# Substitution by substitution: a minibinder for a MarR regulator

The target is a MarR-family DNA-binding transcriptional regulator from Paenibacillus, and the binder is a 93-residue miniprotein.

Target sequence: MMPEPSSESIGFLIGQTHRKMANLLSIRLREHDITTEQFSVLYRLHDEDGISQKEIAARSVKDQPTIARILDCLIRKNLVRKEINQNDRRSFQVYLTLQGREKIELMIPIENMTLQDIFGDMEAAELDMFRQIHERLQDRLGLLLEEGERS

Starting binder: GEKRRRFLKLRRAVERQVKAARRKREKGKAYPSPEEAYNYFETAAAYSTGVKIESEELREALSELARAVAEGASDEEIDRAAERFLRLVEEAL

Here is the predicted structure of the unmutated complex.
């Protein structure tokens, strides 16, 4: 259902919902001293360790200077480390430290709890439809972004 | 004080899940699996109060609550399980 909101565009509504969800998670992660941006990077490395800064940026949908800043903070917190790529000595692979893996493993349940609080009252069919619509939007955005870059 | 405030936060989280379970039971749908419900309440207790589910009594109370919520038990059964869990967590504070 397209909301007939207070006249706001659906793009604004998507952004507003995202910001509110991020704010709630930030509140719940406050005791861990981790921003939601830092959490996202740690989660990507938990999903696949030893990837490059460029790959982290692509998976996080963020530019490389932003990811570099986040990684610098995480390195200062001893949650990630960089190692020289054995196959390309000019590049670095990024890894979770032991402390970083322990921290993300404590935070993932908090994210799951938060998502259950947000979506737990919805039916499985509603969530499935929402996910399908989201995937279609992501596919279309990918194509449009490629077209815009060639211009 | 602070312990009371932290315990009330957990109580609110438990009440939200009980309410969600009642709505889904009324619609004839299971909410989460018992494992998902267990993980939710375990996480909520740790997040809100710092209490870890380490004693056998706490594990049993949590399992009973999680099962009751996930399987759509009667309101009375869910309420009893929720109060037992909350009491035991409060005693561990």
């Amino acid at each position: 259902m397209m909301p007939e909101p207070s006249s706001e565009s659906i793009g604004f509504l998507i952004g507003q919902t995202h910001r509110k969800m991020a704010n709630l998670l930030s509140i719940r992660l406050r005791e861990h001293d981790i921003t939601t941006e830092q959490f996202s990077v740690l989660y990507r490395l938990h999903d696949e360790d030893g990837i490059s800064q460029k790959e982290i940026a692509a998976r996080s949908v963020k530019d490389q200077p932003t990811i570099a800043r986040i990684l610098d903070c995480l390195i200062r917190k001893n949650l990630v480390r960089k190692e020289i790529n054995q196959n390309d000595r000019r590049s670095f692979q990024v890894y979770l430290t032991l402390q970083g893996r322990e921290k993300i493993e404590l935070m993932i349940p908090i994210e799951n709890m938060t998502l259950q609080d947000i979506f737990g009252d919805m039916e499985a069919a509603e969530l499935d439809m929402f996910r399908q619509i989201h995937e279609r939007l992501q596919d279309r955005l990918g194509l449009l972004l490629e077209e815009g870059e060639r211009s | 004080g602070e312990k009371r405030r932290r315990f009330l936060k957990l109580r609110r989280a438990v009440e939200r899940q009980v309410k969600a379970a009642r709505r889904k039971r009324e619609k004839g749908k299971a909410y989460p699996s018992p494992e998902e419900a267990y993980n939710y309440f375990e996480t909520a207790a740790a997040y809100s109060t710092g209490v870890k589910i380490e004693s056998e009594e706490l594990r049993e109370a949590l399992s009973e609550l999680a099962r009751a919520v996930a399987e759509g038990a009667s309101d009375e059964e869910i309420d009893r399980a929720a109060e037992r869990f909350l009491r035991l967590v409060e005693e561990a504070l």

The site brings together two distant stretches of the target's sequence. One supplies the helical residues Ile27 and Arg28. The other runs along a helix from the nonpolar Pro109, Ile110 and Met113, through Gln116, Asp117 and Gly120, into an acidic loop containing Asp121, Met122 and Glu123.

The starting binder meets the acidic end with basic residues: Arg16, Arg23 and Lys24 on helix 1, and Lys27 and Lys29 in the following loop. Its helix 2 lays Tyr40, Thr43 and Tyr47 around the target's Met113.

All structures and binding outcomes described here are computed, not measured. Each design is made from the best design so far and compared with it.

## 1. Y47E

Replacing Tyr47 on binder helix 2 with glutamate gives a design that ranks worse. The tyrosine rests against the target's Arg28 and Met113, whereas the variant cannot be placed on the target with confidence. Glutamate might seem a natural partner for arginine, but it probably cannot replace a broad ring lying against methionine. Tyr47 stays.

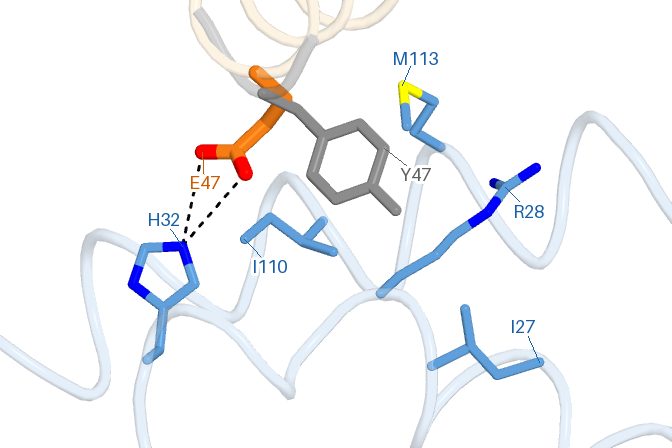
Y47E, with the old side chain in gray, the new one in orange, and target residues Ile27, Arg28, His32, Ile110 and Met113 in blue. Only one of the repeated predictions is pictured each time, with dashes for its possible hydrogen bonds; some don't hold up in repeat predictions, and the text doesn't count them.

## 2. K24M

With methionine in place of Lys24 on binder helix 1, the design ranks lower. The lysine donates a hydrogen bond to the backbone of target Gly120, where the helix gives way to a loop. Methionine has similar reach but no donor, which may be the trouble, although there is no reliable model of the complex to inspect. Lys24 is retained.

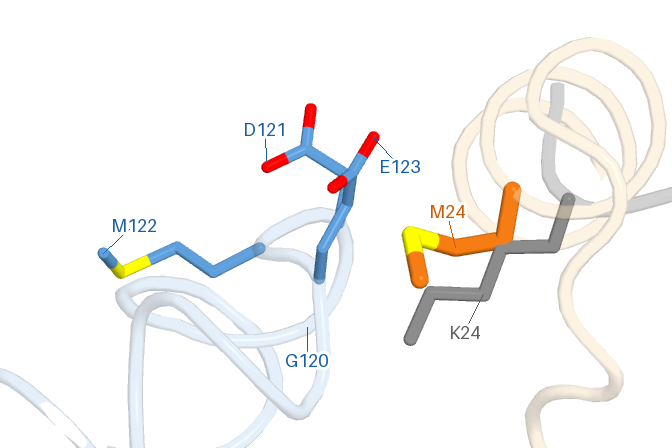
K24M beside target residues Gly120, Asp121, Met122 and Glu123.

## 3. K29R

Exchanging the binder's loop residue Lys29 for arginine leaves the ranking about the same. The lysine forms a salt bridge with target Glu123, while the arginine leans on target Ala124 instead. Elsewhere, binder Gln17 and Tyr31 settle against target Gln116. The gains may simply offset the loss, and the substitution is not carried forward.

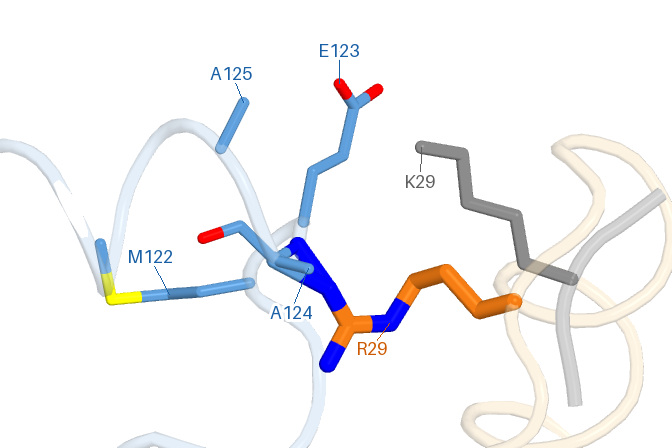
K29R with the target segment from Met122 to Ala125.

## 4. A20I, K27H and E36I

This design combines A20I on helix 1, K27H in the loop and E36I on helix 2, and it ranks better. Binder Ala20 only grazes target Asp121, but the larger isoleucine fits against both Gly120 and Asp121. Glycine has no side chain, so it leaves room for a branched nonpolar group to lie close to the backbone.

Binder His27 gives up the lysine's salt bridge to target Glu123, and position 36 only brushes target Gln116 before and after. Ile20 is the most plausible source of the gain, though it is not tested alone. All three substitutions carry forward.

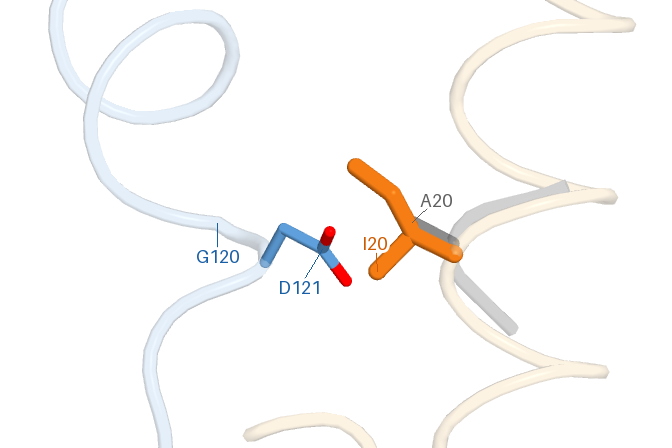
A20I next to the target's Gly120 and Asp121.

## 5. Y31F and L93Q

Pairing Y31F in the binder's loop with L93Q at its C-terminus produces a design that ranks worse. Tyr31 hydrogen-bonds to target Gln116. Phenylalanine, lacking the hydroxyl, rests against that residue instead, and the backbone of binder Ala30 picks up a hydrogen bond to it. Position 93 has no lasting contact with the target in either form.

Nearby, binder Gln17 loses a hydrogen bond to target Asp117, and binder Lys29 comes away from target Glu123. Binder Arg23 trades packing against target Asp121 for a hydrogen bond to its backbone. These mixed changes do not single out either substitution, and both are set aside.

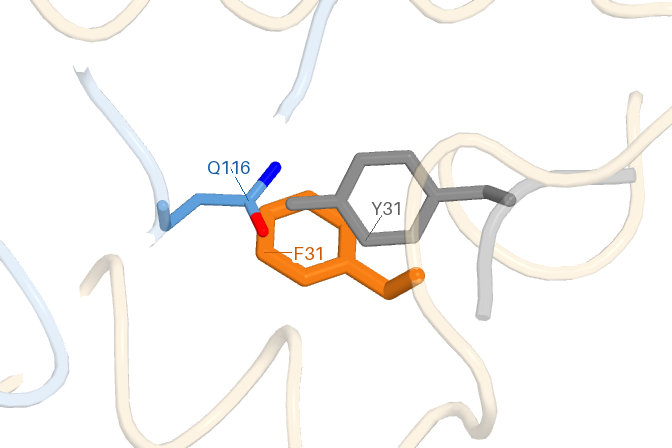
Y31F and target Gln116, with the old binder superimposed on the new pose.

## 6. S48Y

The design ranks higher when Ser48 on binder helix 2 becomes tyrosine. The serine makes no consistent contact with the target, while the tyrosine just reaches target Arg28. An aromatic ring tipped with a hydroxyl suits arginine, offering both a flat surface and a hydrogen-bond acceptor. So light a contact explains the result only in part, but this is the sole substitution and the gain belongs to it. Tyr48 joins the best design so far.

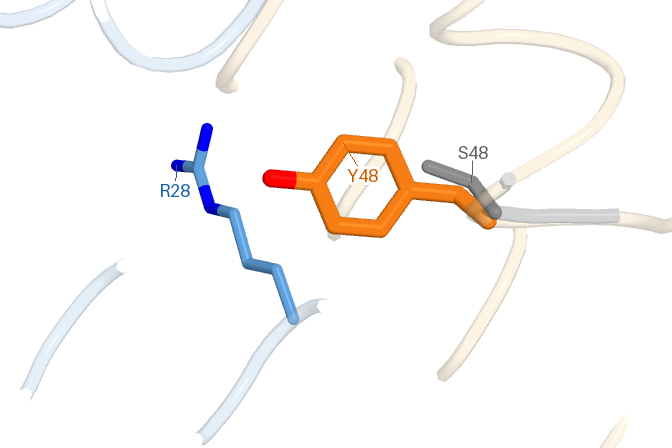
S48Y alongside the target's Arg28.

## 7. R16N and K24R

Together, R16N and K24R on binder helix 1 rank lower. Arg16 sits near the like charge of target Arg28, but it also forms a salt bridge with target Asp117. The shorter, neutral asparagine removes both interactions.

At binder position 24, arginine keeps the lysine's hydrogen bond to the backbone of target Met122 and adds one to the Gly120 backbone, but no longer lies against Asp121. Losing the salt bridge or that packing may cost more than relieving the repulsion returns. Neither substitution is kept.

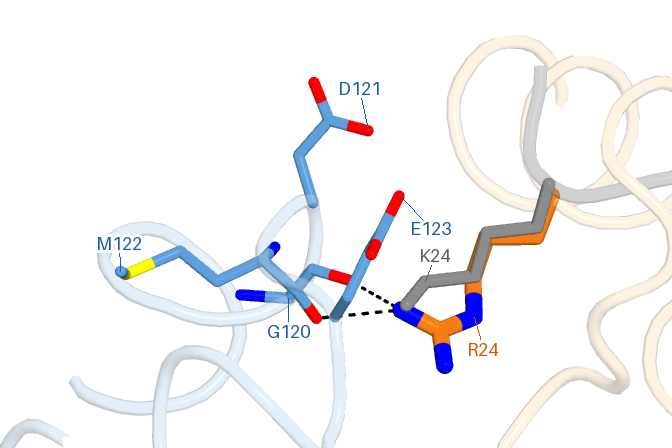
K24R with target residues Gly120 through Glu123.

## 8. Y40Q, T43V and Y47R

Changing the face of binder helix 2 with Y40Q, T43V and Y47R makes the design rank far worse. All three original residues press on target Met113. Tyr40 also covers the target's Gln116 and Asp117 and hydrogen-bonds to the latter, Thr43 meets target Pro109, and Tyr47 reaches target Arg28 and Ile110.

The variant yields no trustworthy bound arrangement. Removing both rings probably strips away much of the cover over the nonpolar patch, and Arg47 would bring positive charge near target Arg28. The effect of the valine cannot be separated out. The original trio stays.

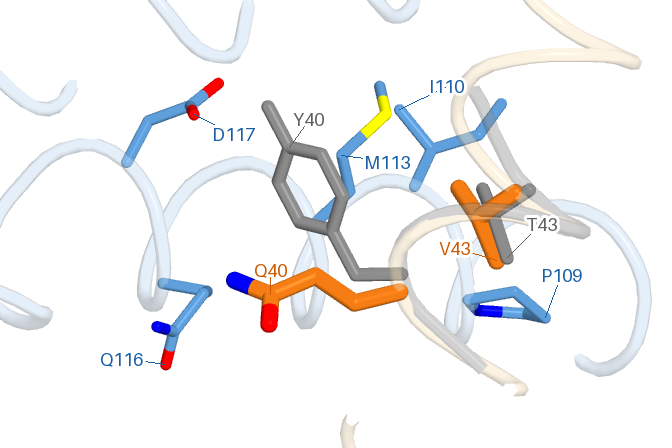
Y40Q and T43V laid onto the earlier design's pose, with target Pro109, Ile110, Met113, Gln116 and Asp117.

## 9. K24E and A44I

A design carrying K24E on helix 1 and A44I on helix 2 ranks far lower. Its position on the target is uncertain, so the clues come from the old contacts. Binder Lys24 lies against target Asp121 and bonds to the Met122 backbone, where glutamate would offer no donor and would face an acidic loop. Binder Ala44 lightly touches target Met113, and isoleucine might crowd the helix 2 residues already gathered there. Either or both could be responsible, and both are dropped.

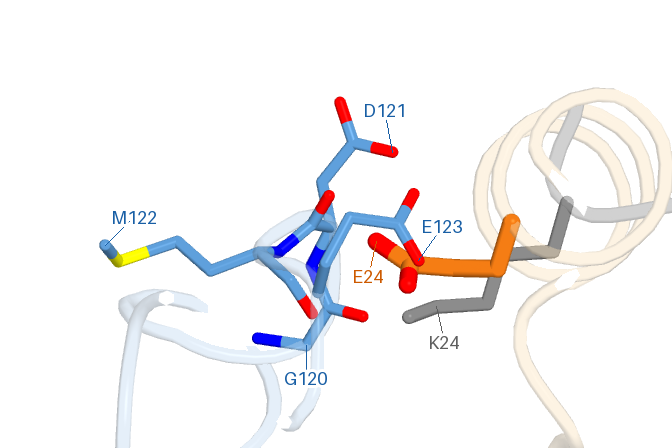
K24E superimposed on the earlier design's pose, near target Gly120, Asp121, Met122 and Glu123.

## 10. R6E, Q17S and I36V

With R6E and Q17S on helix 1 and I36V on helix 2, the design ranks worse. Binder Gln17 hydrogen-bonds to the target's Gln116 and Asp117, and serine appears too short to do the same. The faint contacts of binder Arg6 with target Glu31 and of binder Ile36 with target Gln116 also disappear.

Farther along helix 1, Ile20 stops packing against target Gly120, as does Arg23 against target Asp121. The pattern suggests a general loosening of this side of the interface. None of the three is adopted.

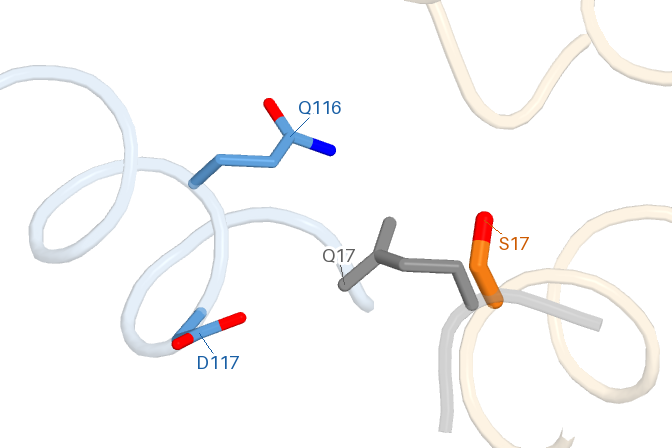
Q17S opposite the target's Gln116 and Asp117.

## 11. R16V and Y40M

The combination of R16V on helix 1 and Y40M on helix 2 ranks far worse. Both original binder residues engage target Asp117, Arg16 through a salt bridge and Tyr40 through a hydrogen bond. Valine and methionine can supply neither, and a flexible methionine is unlikely to reproduce the ring's fit over target Met113 and Gln116. This remains an inference, since no dependable complex emerges for the variant. Arg16 and Tyr40 remain.

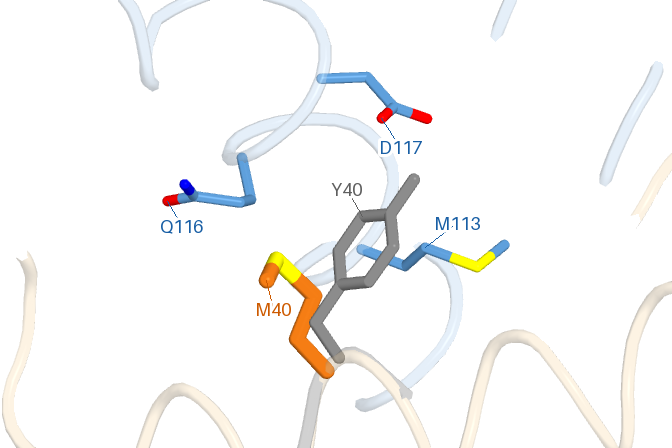
Y40M placed on the earlier design's pose, with target Met113, Gln116 and Asp117.

## 12. R23N, K24N and K29Y

Introducing R23N and K24N on helix 1 with K29Y in the loop gives a design that ranks lower. Binder Arg23 holds target Asp121 through packing, a salt bridge and a backbone hydrogen bond, whereas asparagine hardly reaches it. Binder Asn24 bonds to the backbone of target Gly120 but loses the lysine's contacts with Asp121 and Met122. Binder Tyr29 rests on target Glu123, much as lysine does.

Each substitution removes a positive charge facing the acidic loop, which likely weakens the predicted attraction. The best design so far is unchanged.

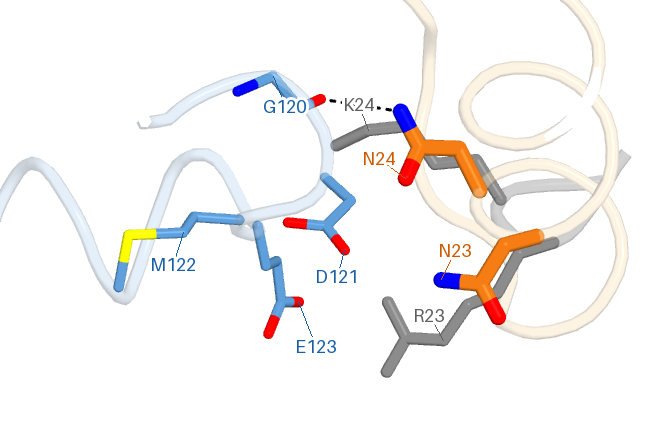
K24N and R23N beside target residues Gly120 through Glu123.

## 13. Y31F and I36E

Here Y31F in the loop comes with I36E, which restores the starting residue on helix 2, and the design ranks better. Binder Phe31 again swaps a hydrogen bond to target Gln116 for packing, while the binder's Ala30 backbone bonds to that glutamine. Glu36 loses the isoleucine's glancing contact with it.

The contacts lost by binder Gln17, Arg23 and Lys29 in design 5 are lost here too, so the interface does not explain the opposite outcomes. The accompanying substitution may decide the matter: glutamate could suit position 36 better than a little-used nonpolar group, or L93Q could have been costly. Phe31 and Glu36 both carry forward.

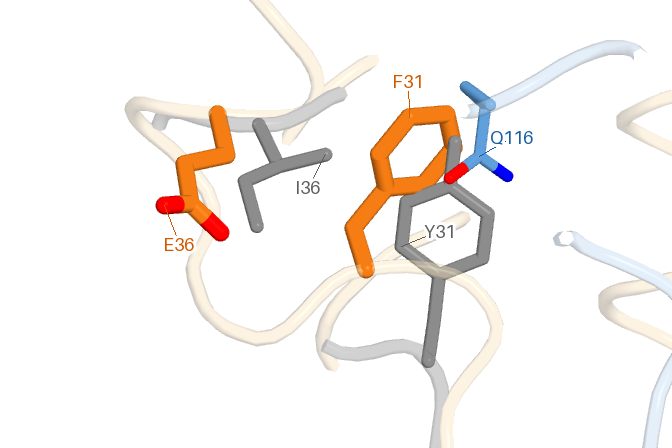
Y31F and I36E around target Gln116, with the old binder laid onto the new pose.

## 14. I20N, R23Y and H27K

Making I20N and R23Y on helix 1 along with H27K in the loop leaves the design ranking worse. Binder Asn20 still meets target Asp121 but no longer covers Gly120. Binder Tyr23 only skims the target's Asp121 and Glu123, where arginine forms salt bridges with both and bonds to the Asp121 backbone.

In return, binder Lys27 regains its salt bridge to target Glu123, and binder Gln17 its hydrogen bond to target Asp117. These apparently do not make up for the losses, and the substitutions are discarded.

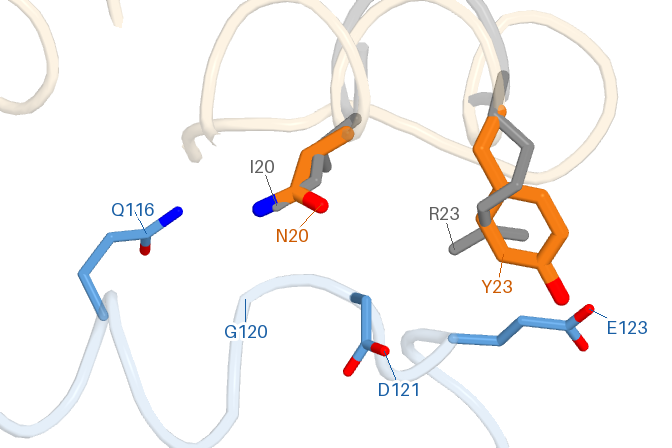
I20N and R23Y with the target's Gln116, Gly120, Asp121 and Glu123.

## 15. R22K

Lysine in place of Arg22 on binder helix 1 ranks about level with the best design so far. Neither side chain keeps up any contact with the target, and the charge is preserved, so there is little reason to expect a difference. Arg22 stays.

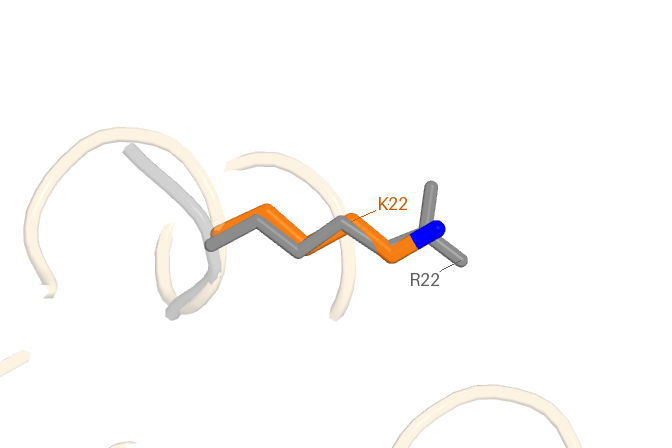
R22K, with no target residue close enough to be drawn.

## The best design overall

Design 13 finishes on top, with this sequence: GEKRRRFLKLRRAVERQVKIARRKREHGKAFPSPEEAYNYFETAAAYYTGVKIESEELREALSELARAVAEGASDEEIDRAAERFLRLVEEAL

It differs from the start by A20I, K27H, Y31F and S48Y, ranks far better, and has a confidently predicted interface. In this model, binder Tyr48 forms a hydrogen bond with target Arg28.

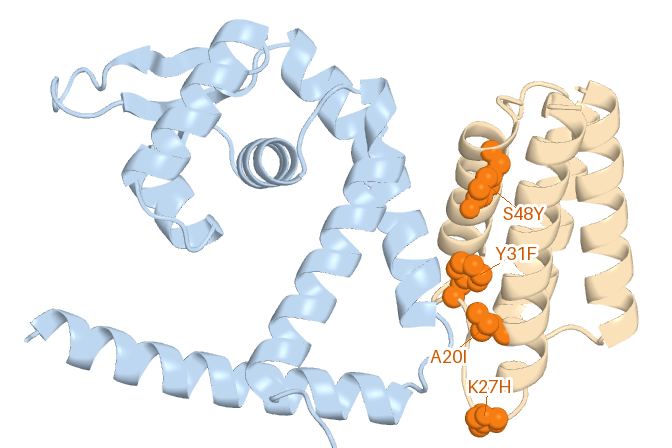
The whole final complex, with the target in pale blue, the binder in pale orange and the side chains that differ from the start as orange spheres.

## What this target wants from a binder

The predictions favor aromatic cover around the target's Met113. Binder Tyr40 and Tyr47 supply it, with the compact Thr43 against target Pro109 and Ile110, and Tyr48 extending the surface to target Arg28. Single substitutions support the tyrosines at 47 and 48, while the evidence for 40 and 43 comes from combined changes.

Around the target's Gln116 and Asp117, the better-ranked designs offer polar groups with enough reach, namely binder Arg16, Gln17 and the Tyr40 hydroxyl. The binder's Ala30 backbone and Phe31 ring also meet Gln116, though Phe31 comes out ahead only in its pairing with Glu36. Toward the acidic loop, the models favor a branched nonpolar residue at binder position 20 over target Gly120, and long, positive side chains at 23 and 24 that can bond to the target's backbone.

The changes to avoid, by these predictions, are stripping the rings from helix 2, shortening the polar residues that reach target Asp117, and neutralizing or reversing the charges at binder positions 23 and 24. Added bulk at 44 is suspect, though untested alone. Not every salt bridge has to be kept: the best design does without the one from binder Lys27, while retaining Arg23 and Lys24, which combine complementary charge with backbone hydrogen bonds.